# Substitutions in a minibinder against an AlpA family phage regulatory protein

The target is an AlpA family phage regulatory protein from a Burkholderiales bacterium.

Target sequence: MDALLRTPEVLTWYPKGKSAFYVDVRDGLFPAPVRLGLRSVAWPASEVEAIVQARIRGATDAEIRDLVRELHAKRLTAGLEREAA

Starting binder sequence: NELKRIIKLFKKEIKKAAGEAEPSESVKKFIKKLLKALEEIEKNPDITKEDLEDIIDEKFLEFLEKVGKDPKAKKDIKIVTKLMDKFWEIVENQ

The predicted pose of the binder on its target:
């Protein structure tokens, strides 16, 4: 089961300054947020983990942008890929 | 209270940003949205410090999305980012 993380929670895993983090989102180096309402955004925990692990592996910016595109594409089927128990 | 002090200090930084350089239309529009949001927050006594951050952060994300990949937006992003860094510093220090 995936969880949705608010910005402060994301930054415990992805320790950048807030402005640098939001610019990474704009630059395609971090996934775009999921909107929770009029004023709230969050990120799937699995996606945050994927980006952090890619950084640990030494992925290039180009590789990170590819990963972000893949993560966004996977959102279209979130929760629909698994067989119901 | 802390919320009123944060808003007062942030308005001061917004005014400095608007006055130090002739801002582009994109930056002017962002500043207008910030001031409108702050005015609305001031009218609602139940708004928390966390709510203030969420509201202002959303305005910044909206700005970044709107300016997109326009190469002319690099200067605008730098100006707005500097203003946002000051906001978060103010929030942290209160």
């Amino acid at each position: 089961m995936d969880a949705l993380l608010r910005t402060p929670e994301v930054l415990t895993w992805y320790p950048k300054g807030k402005s640098a983090f939001y610019v990474d989102v704009r630059d395609g180096l971090f996934p775009a947020p999921v909107r929770l309402g009029l004023r709230s955004v969050a990120w799937p925990a699995s996606e945050v983990e994927a980006i952090v692990q890619a950084r640990i592996r030494g992925a290039t910016d180009a590789e990170i942008r590819d990963l972000v595109r893949e993560l966004h594409a996977k959102r279209l089927t979130a929760g629909l890929e698994r067989e119901a128990a | 209270n802390e919320l009123k002090r944060i808003i007062k200090l942030f308005k001061k930084e917004i005014k400095k940003a608007a006055g130090e350089a002739e801002p582009s239309e994109s930056v002017k529009k962002f500043i207008k949205k910030l001031l409108k949001a702050l005015e609305e927050i001031e009218k609602n006594p139940d708004i928390t410090k966390e709510d203030l951050e969420d509201i202002i952060d959303e305005k910044f994300l909206e700005f970044l999305e709107k300016v997109g990949k326009d190469p002319k937006a690099k200067k605008d992003i730098k100006i707005v980012t500097k203003l946002m860094d000051k906001f978060w510093e103010i929030v942290e220090n209160q």

Every structure and outcome here is a computed prediction of the interface, and none comes from a laboratory measurement.

1. The first step puts proline in place of the binder's Gly68, a loop residue whose backbone hydrogen-bonds to the target's Arg26. Predicted affinity is higher than for the starting design. The hydrogen bond persists, so the gain may come from proline stiffening the loop in a suitable shape. This variant becomes the parent sequence, the best design so far, on which the next step builds and against which it is judged.

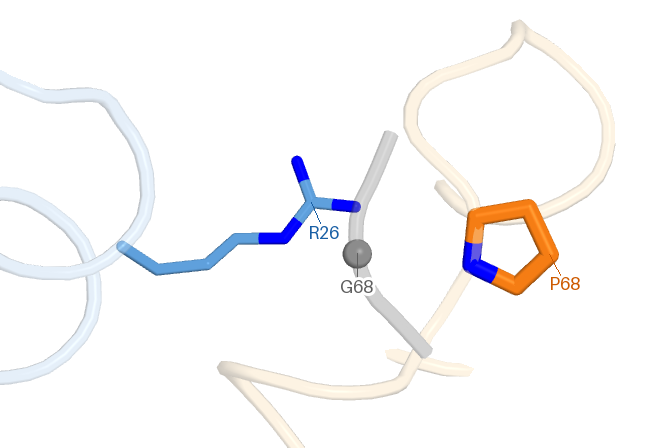
Proline in place of Gly68 near the target's Arg26, with the old side chain in gray, the new one in orange and target residues in blue. Throughout, dashed lines are the polar contacts of just the one model drawn; the text follows the consensus of the predictions, so the two can differ.

2. Tyrosine goes in place of Leu61, which packs from the binder's helix 3 against the target's Tyr22 and Val41. The substitution is expected to hurt. Tyr61 still meets Tyr22 but trades Val41 for the target's Val25 and Pro33. The binder's Phe60 gains the target's Ser19, while its Asp57 loses its hydrogen bond and packing with Tyr22. The rigid ring probably shifts how the helix sits. Leu61 stays.

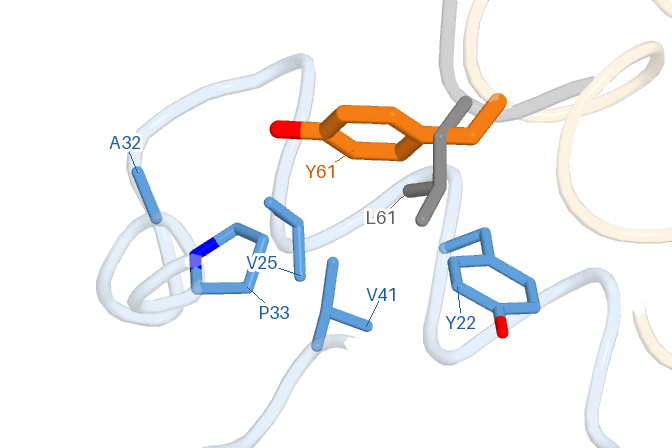
Tyrosine in place of Leu61, with the target's Tyr22, Val25, Pro33 and Val41.

3. This step combines methionine in place of Leu61, tyrosine in place of Leu64 and tyrosine in place of Ile77. Leu61 touches the target's Tyr22 and Val41; Leu64, also in helix 3, lies against Tyr22, Val23 and Arg26 and makes a backbone hydrogen bond to Arg26; Ile77, in helix 4, rests on Arg26. Predicted affinity is far lower. No reliable bound arrangement emerges, so crowding around Arg26 by the new rings is only a guess. The parent sequence stands.

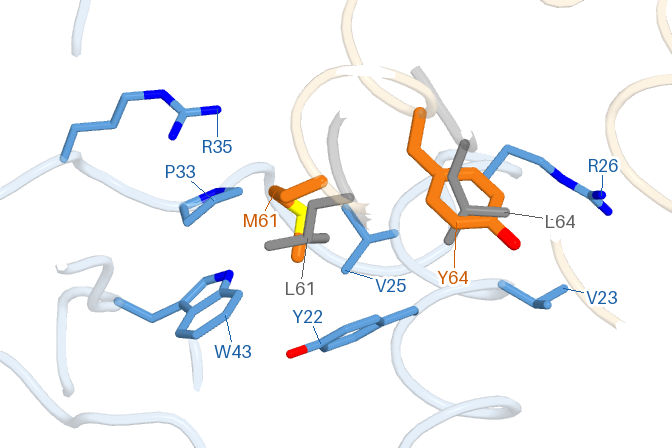
Tyrosine in place of Leu64 and methionine in place of Leu61, with target residues including Tyr22, Val23 and Arg26.

4. The binder takes glutamate in place of Asp57, arginine in place of Lys69 and glutamate in place of Asp85. Asp57 forms a salt bridge with the target's Lys18 and both hydrogen-bonds to and packs against Tyr22. Lys69, in the loop, hydrogen-bonds to the Arg26 backbone, and Asp85, in helix 4, to Ser19. The set is predicted to impair binding. The polar bonds survive, and Arg69 adds a salt bridge to the target's Asp27, but it also brings positive charge against Arg26. Packing is lost between position 57 and Tyr22, and between the binder's Leu64 and Val23. Repulsion or a looser fit could be responsible, and none of the three is kept.

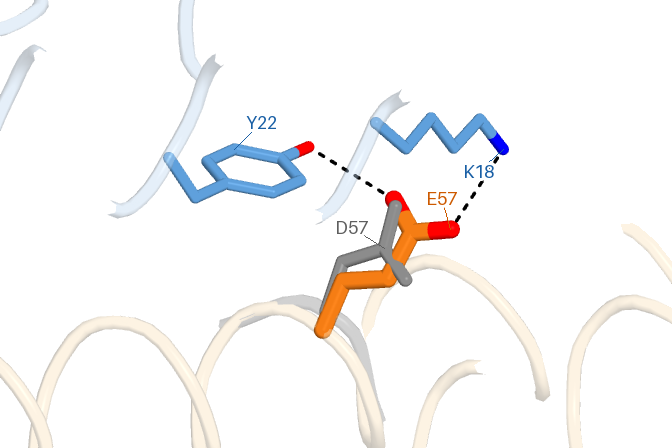
Glutamate in place of Asp57, with the target's Lys18 and Tyr22.

5. Next come glutamate in place of Asp51, a helix 3 residue paired with the target's Arg39, and isoleucine in place of Leu64, which covers Tyr22, Val23 and Arg26. Predicted affinity is lower. Glu51 finds no lasting partner, and neither Ile64 nor the binder's Asp57 packs against Tyr22. Keeping a side chain's charge or greasiness does not guarantee its fit, though either substitution could be the cause. Both are dropped.

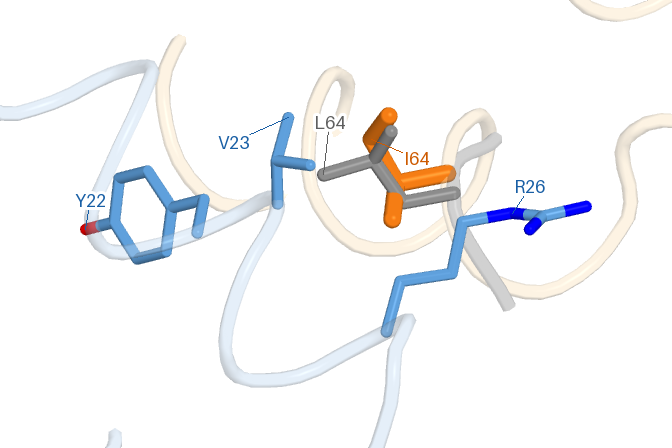
Isoleucine in place of Leu64, with the target's Tyr22, Val23 and Arg26.

6. Tryptophan goes in place of Glu53, a helix 3 residue with no stable target contact in the parent sequence. This is expected to hurt. Trp53 packs against the target's Lys18 and the binder's Phe60 reaches Ser19, but its Glu58 loses a salt bridge to the target's Arg35. Negative charge may suit this basic surface better than added bulk. Glu53 remains.

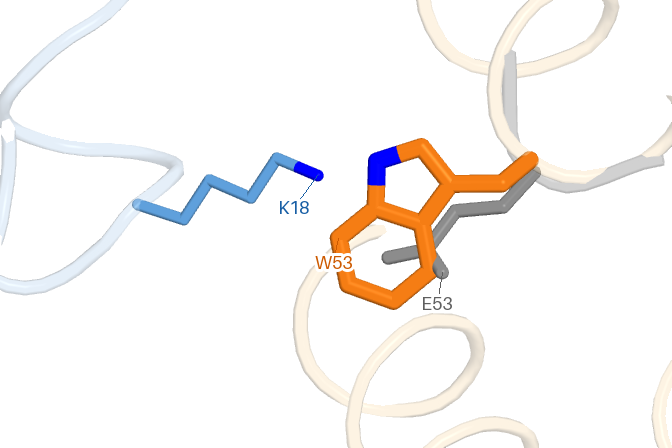
Tryptophan in place of Glu53, beside the target's Lys18.

7. This step puts isoleucine in place of both Leu61 and Leu64, which flank the target's Tyr22, and aspartate in place of Ala73, which grazes Arg26 from helix 4. Together they are predicted to impair binding. Ile61 loses the target's Val41, Ile64 loses Val23 and its hydrogen bond to Arg26, and Asp73 finds no partner. The binder's Asp57 also lets go of Tyr22. Isoleucine branches close to the backbone and may fit less well here, but no substitution is isolated. The parent sequence is unchanged.

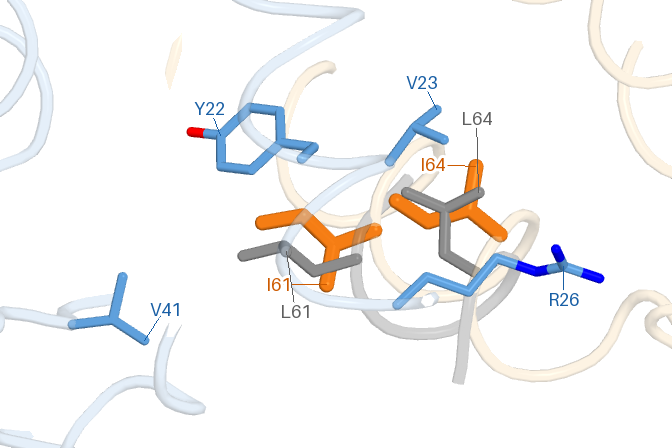
Isoleucine in place of Leu64 and Leu61, with the target's Tyr22, Val23, Arg26 and Val41.

8. The binder takes arginine in place of Leu61, which touches the target's Tyr22 and Val41, and methionine in place of Val67, a loop residue that only brushes Arg26. The pair is predicted to improve binding. Arg61 keeps both packing partners, plausibly through the flexible hydrocarbon part of its side chain, and Met67 makes a backbone hydrogen bond to Arg26. The binder's Phe60 gains Ser19, although its Glu58 loses Arg35. The credit cannot be divided, and both substitutions enter the parent sequence.

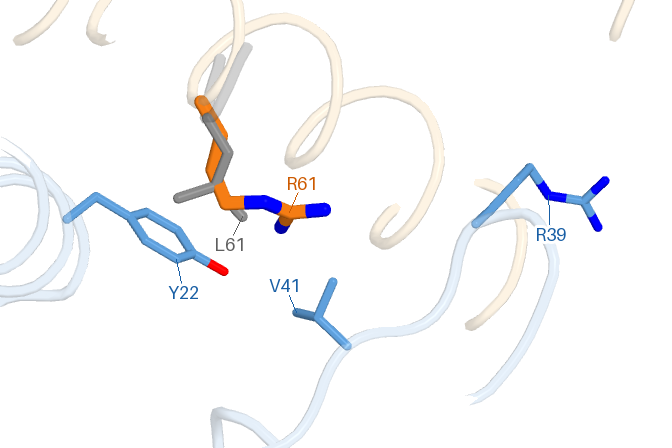
Arginine in place of Leu61, with the target's Tyr22, Arg39 and Val41.

9. Leucine goes in place of Glu58, histidine in place of Phe60 and tyrosine in place of Lys69. From helix 3, Glu58 lightly touches the target's Arg35, Leu38 and Arg39, and Phe60 packs against Ser19 and Tyr22; Lys69 sits near the like-charged Arg26. Predicted affinity is much lower. Leu58 packs on Arg39, His60 keeps its neighbors and Tyr69 engages Arg26. However, the binder's Asp54 and Asp57 lose their salt bridges to Arg6 and Lys18, and Leu64 loses Val23, suggesting a wider shift in the fit. All three are discarded.

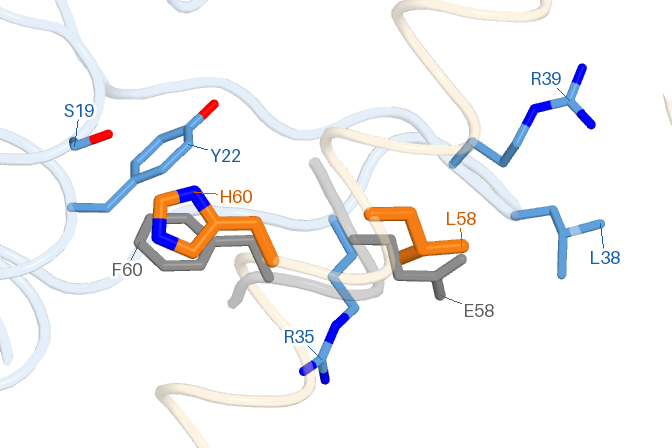
Histidine in place of Phe60 and leucine in place of Glu58, with the target's Ser19, Tyr22, Arg35, Leu38 and Arg39.

10. This step has glutamine in place of Asp54, the helix 3 partner of the target's Arg6, and tyrosine in place of both Phe60 and Leu64, which pack around the target's Tyr22. The combination is expected to hurt badly. The prediction settles on no trustworthy complex, leaving no contacts to explain it. Tyr64 is shared with step 3, which makes it suspect without proving it responsible. The parent sequence stands.

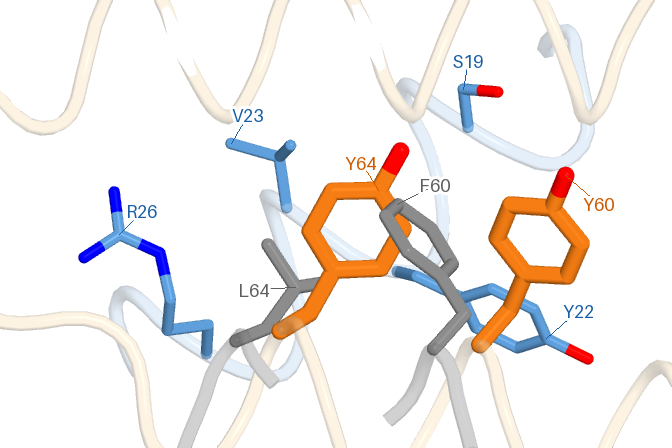
Tyrosine in place of Leu64 and Phe60, with the target's Ser19, Tyr22, Val23 and Arg26.

11. Leucine goes in place of Lys4, in the binder's helix 1, which has no steady contact with the target. Predicted affinity is essentially unchanged. Leu4 makes no lasting contact either, as fits a position away from the interface. Lys4 is retained.

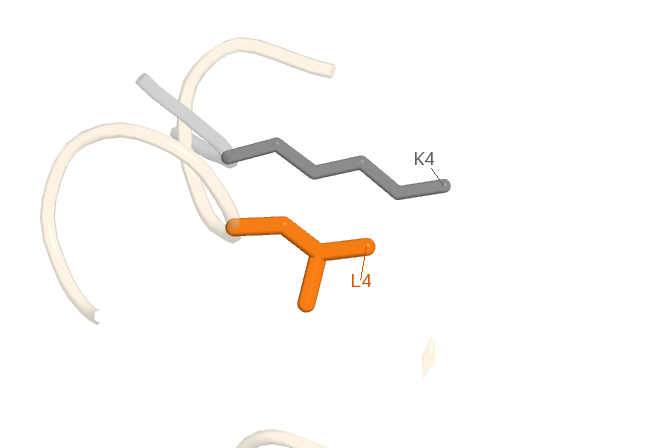
Leucine in place of Lys4, with no target residue near enough to be drawn.

12. The only substitution here is tyrosine in place of Asp54, which forms a salt bridge with the target's Arg6. It is predicted to impair binding severely. Tyr54 merely skims Arg6 and Arg39, and a new hydrogen bond from the binder's Arg61 to Tyr22 does not compensate. This isolated substitution suggests that a small acid facing Arg6 matters greatly. Asp54 stays.

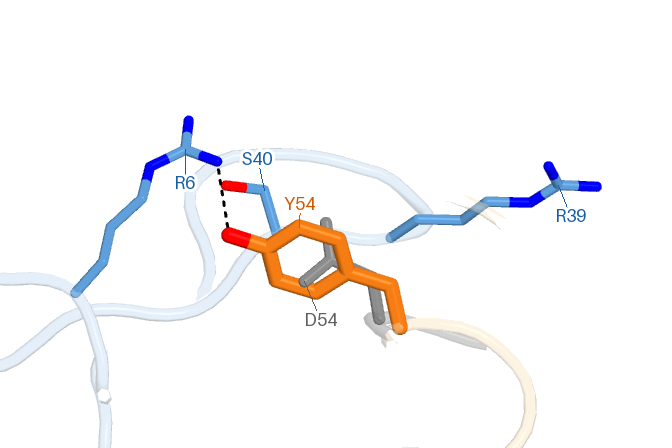
Tyrosine in place of Asp54, with the target's Arg6, Arg39 and Ser40.

13. Helix 3 takes alanine in place of Glu50, leucine in place of Ile55 and alanine in place of Leu64. Glu50 pairs with the target's Arg6, Ile55 packs against Arg39, and Leu64 covers Tyr22, Val23 and Arg26. Predicted affinity is far lower. The binder cannot be placed with confidence, and losing both a salt bridge and central packing is a plausible reason. Nothing is carried forward.

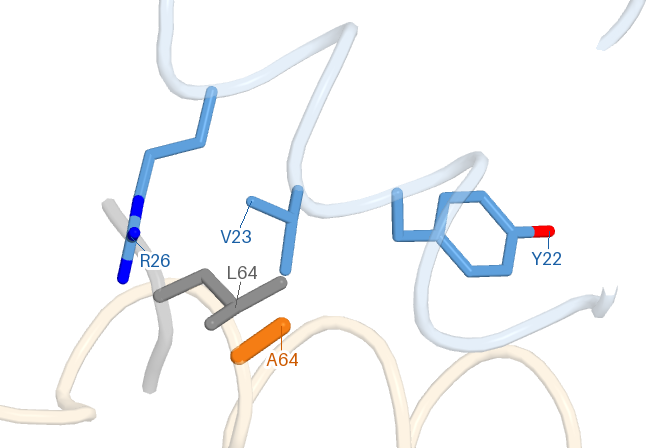
Alanine in place of Leu64, with the target's Tyr22, Val23 and Arg26.

14. This step puts alanine in place of Glu42 in helix 2, with glutamate in place of Lys74 and serine in place of Thr81 in helix 4. Only Thr81 has a steady target contact, packing against Ser19. The set is expected to help. Glu74 forms a salt bridge with the target's Arg26, despite lying near the like-charged Asp27. Ala42 remains out of contact, and Ser81 just brushes Ser19 and Val23. The charge reversal is the likeliest explanation, though it is not tested alone. All three join the parent sequence.

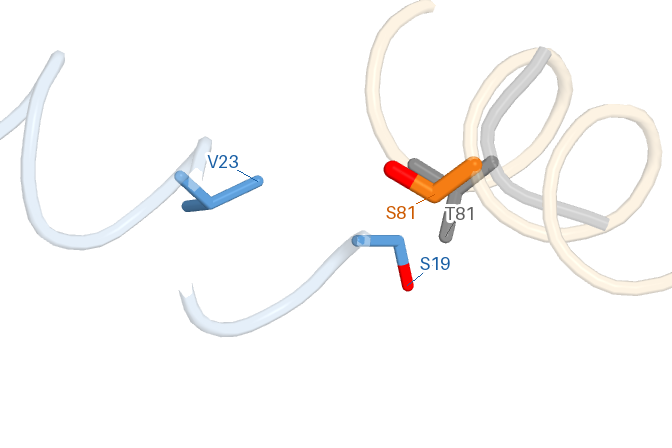
Serine in place of Thr81, with the target's Ser19 and Val23.

15. Tyrosine goes in place of Asp54, Met67 and Trp88. Asp54 pairs with the target's Arg6, the Met67 backbone bonds to Arg26, and Trp88 packs from helix 4 against Lys18, Ser19 and Tyr22. Predicted affinity is much lower. Tyr54 trades Arg6 for packing and hydrogen bonds with the target's Arg39 and Ser40. Tyr67 keeps its backbone bond, Tyr88 misses Tyr22, and the binder's Glu74 loses Arg26. Given step 12, Tyr54 could account for much of the decline. The parent sequence is kept.

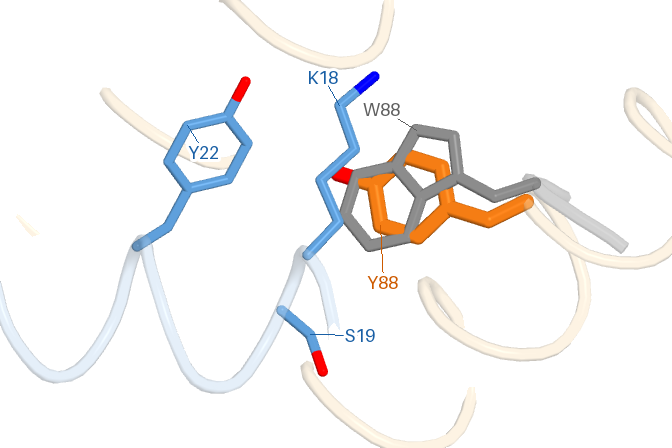
Tyrosine in place of Trp88, with the target's Lys18, Ser19 and Tyr22.

16. The binder takes glutamate in place of Asp54, the partner of the target's Arg6, and proline in place of Arg61, which lies against Tyr22 and Val41. The pair is predicted to impair binding. Glu54 holds no steady contact despite its charge, Pro61 loses Val41, and the binder's Ile55 loses Arg39. Proline may distort helix 3, or glutamate may be too long for its site. Neither is adopted.

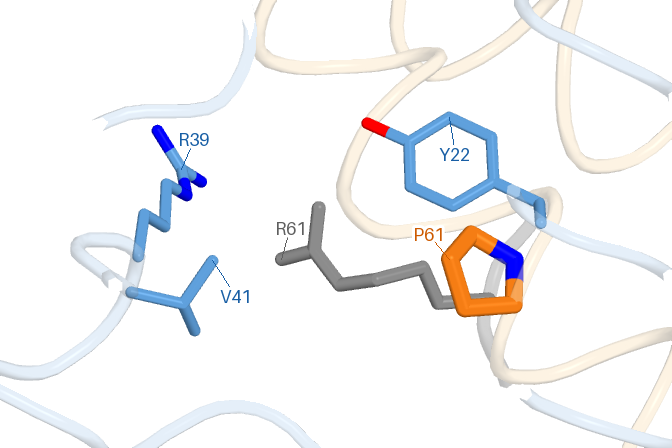
Proline in place of Arg61, with the target's Tyr22, Arg39 and Val41.

The best design overall comes from step 14 and carries Ala42, Arg61, Met67, Pro68, Glu74 and Ser81. Its interface is predicted with confidence, and its predicted affinity is far higher than that of the starting design.

Final binder sequence: NELKRIIKLFKKEIKKAAGEAEPSESVKKFIKKLLKALEEIAKNPDITKEDLEDIIDEKFREFLEKMPKDPKAEKDIKIVSKLMDKFWEIVENQ

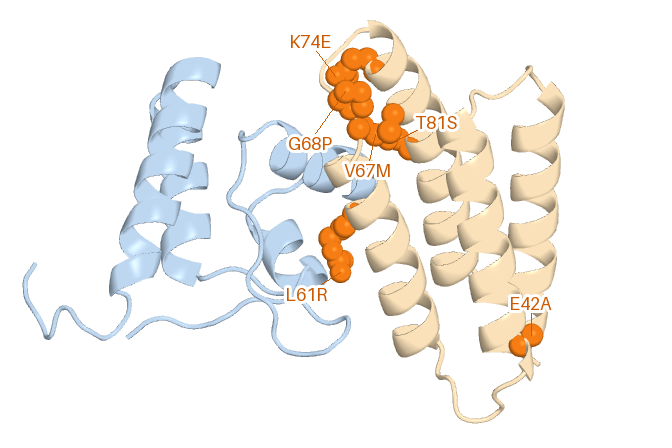
The final complex, with the target in pale blue, the binder in pale orange and side chains that differ from the start as orange spheres.

The predictions favor a binder that packs closely around the target's Tyr22 and offers acids to the surrounding basic residues. The packing comes from the binder's Phe60, Leu64 and Trp88, and from position 61, where leucine or arginine also reaches the target's Val41. Among the acids, Asp54 facing the target's Arg6 has the clearest support. In the final model, Glu53 and Asp57 pair with the target's Lys18, Glu58 and Ile55 meet its Arg39, and Asp85 hydrogen-bonds to its Ser19. The target's Arg26 is held by backbone hydrogen bonds from Leu64, Met67 and Pro68, packing from Ile77 and a salt bridge from Glu74, with proline favored over glycine at 68.

The predictions disfavor bulky aromatic side chains at binder positions 53, 54 and 61. Replacing Leu64, lengthening the interface aspartates and putting proline in helix 3 also look unfavorable, although that evidence comes only from combined substitutions.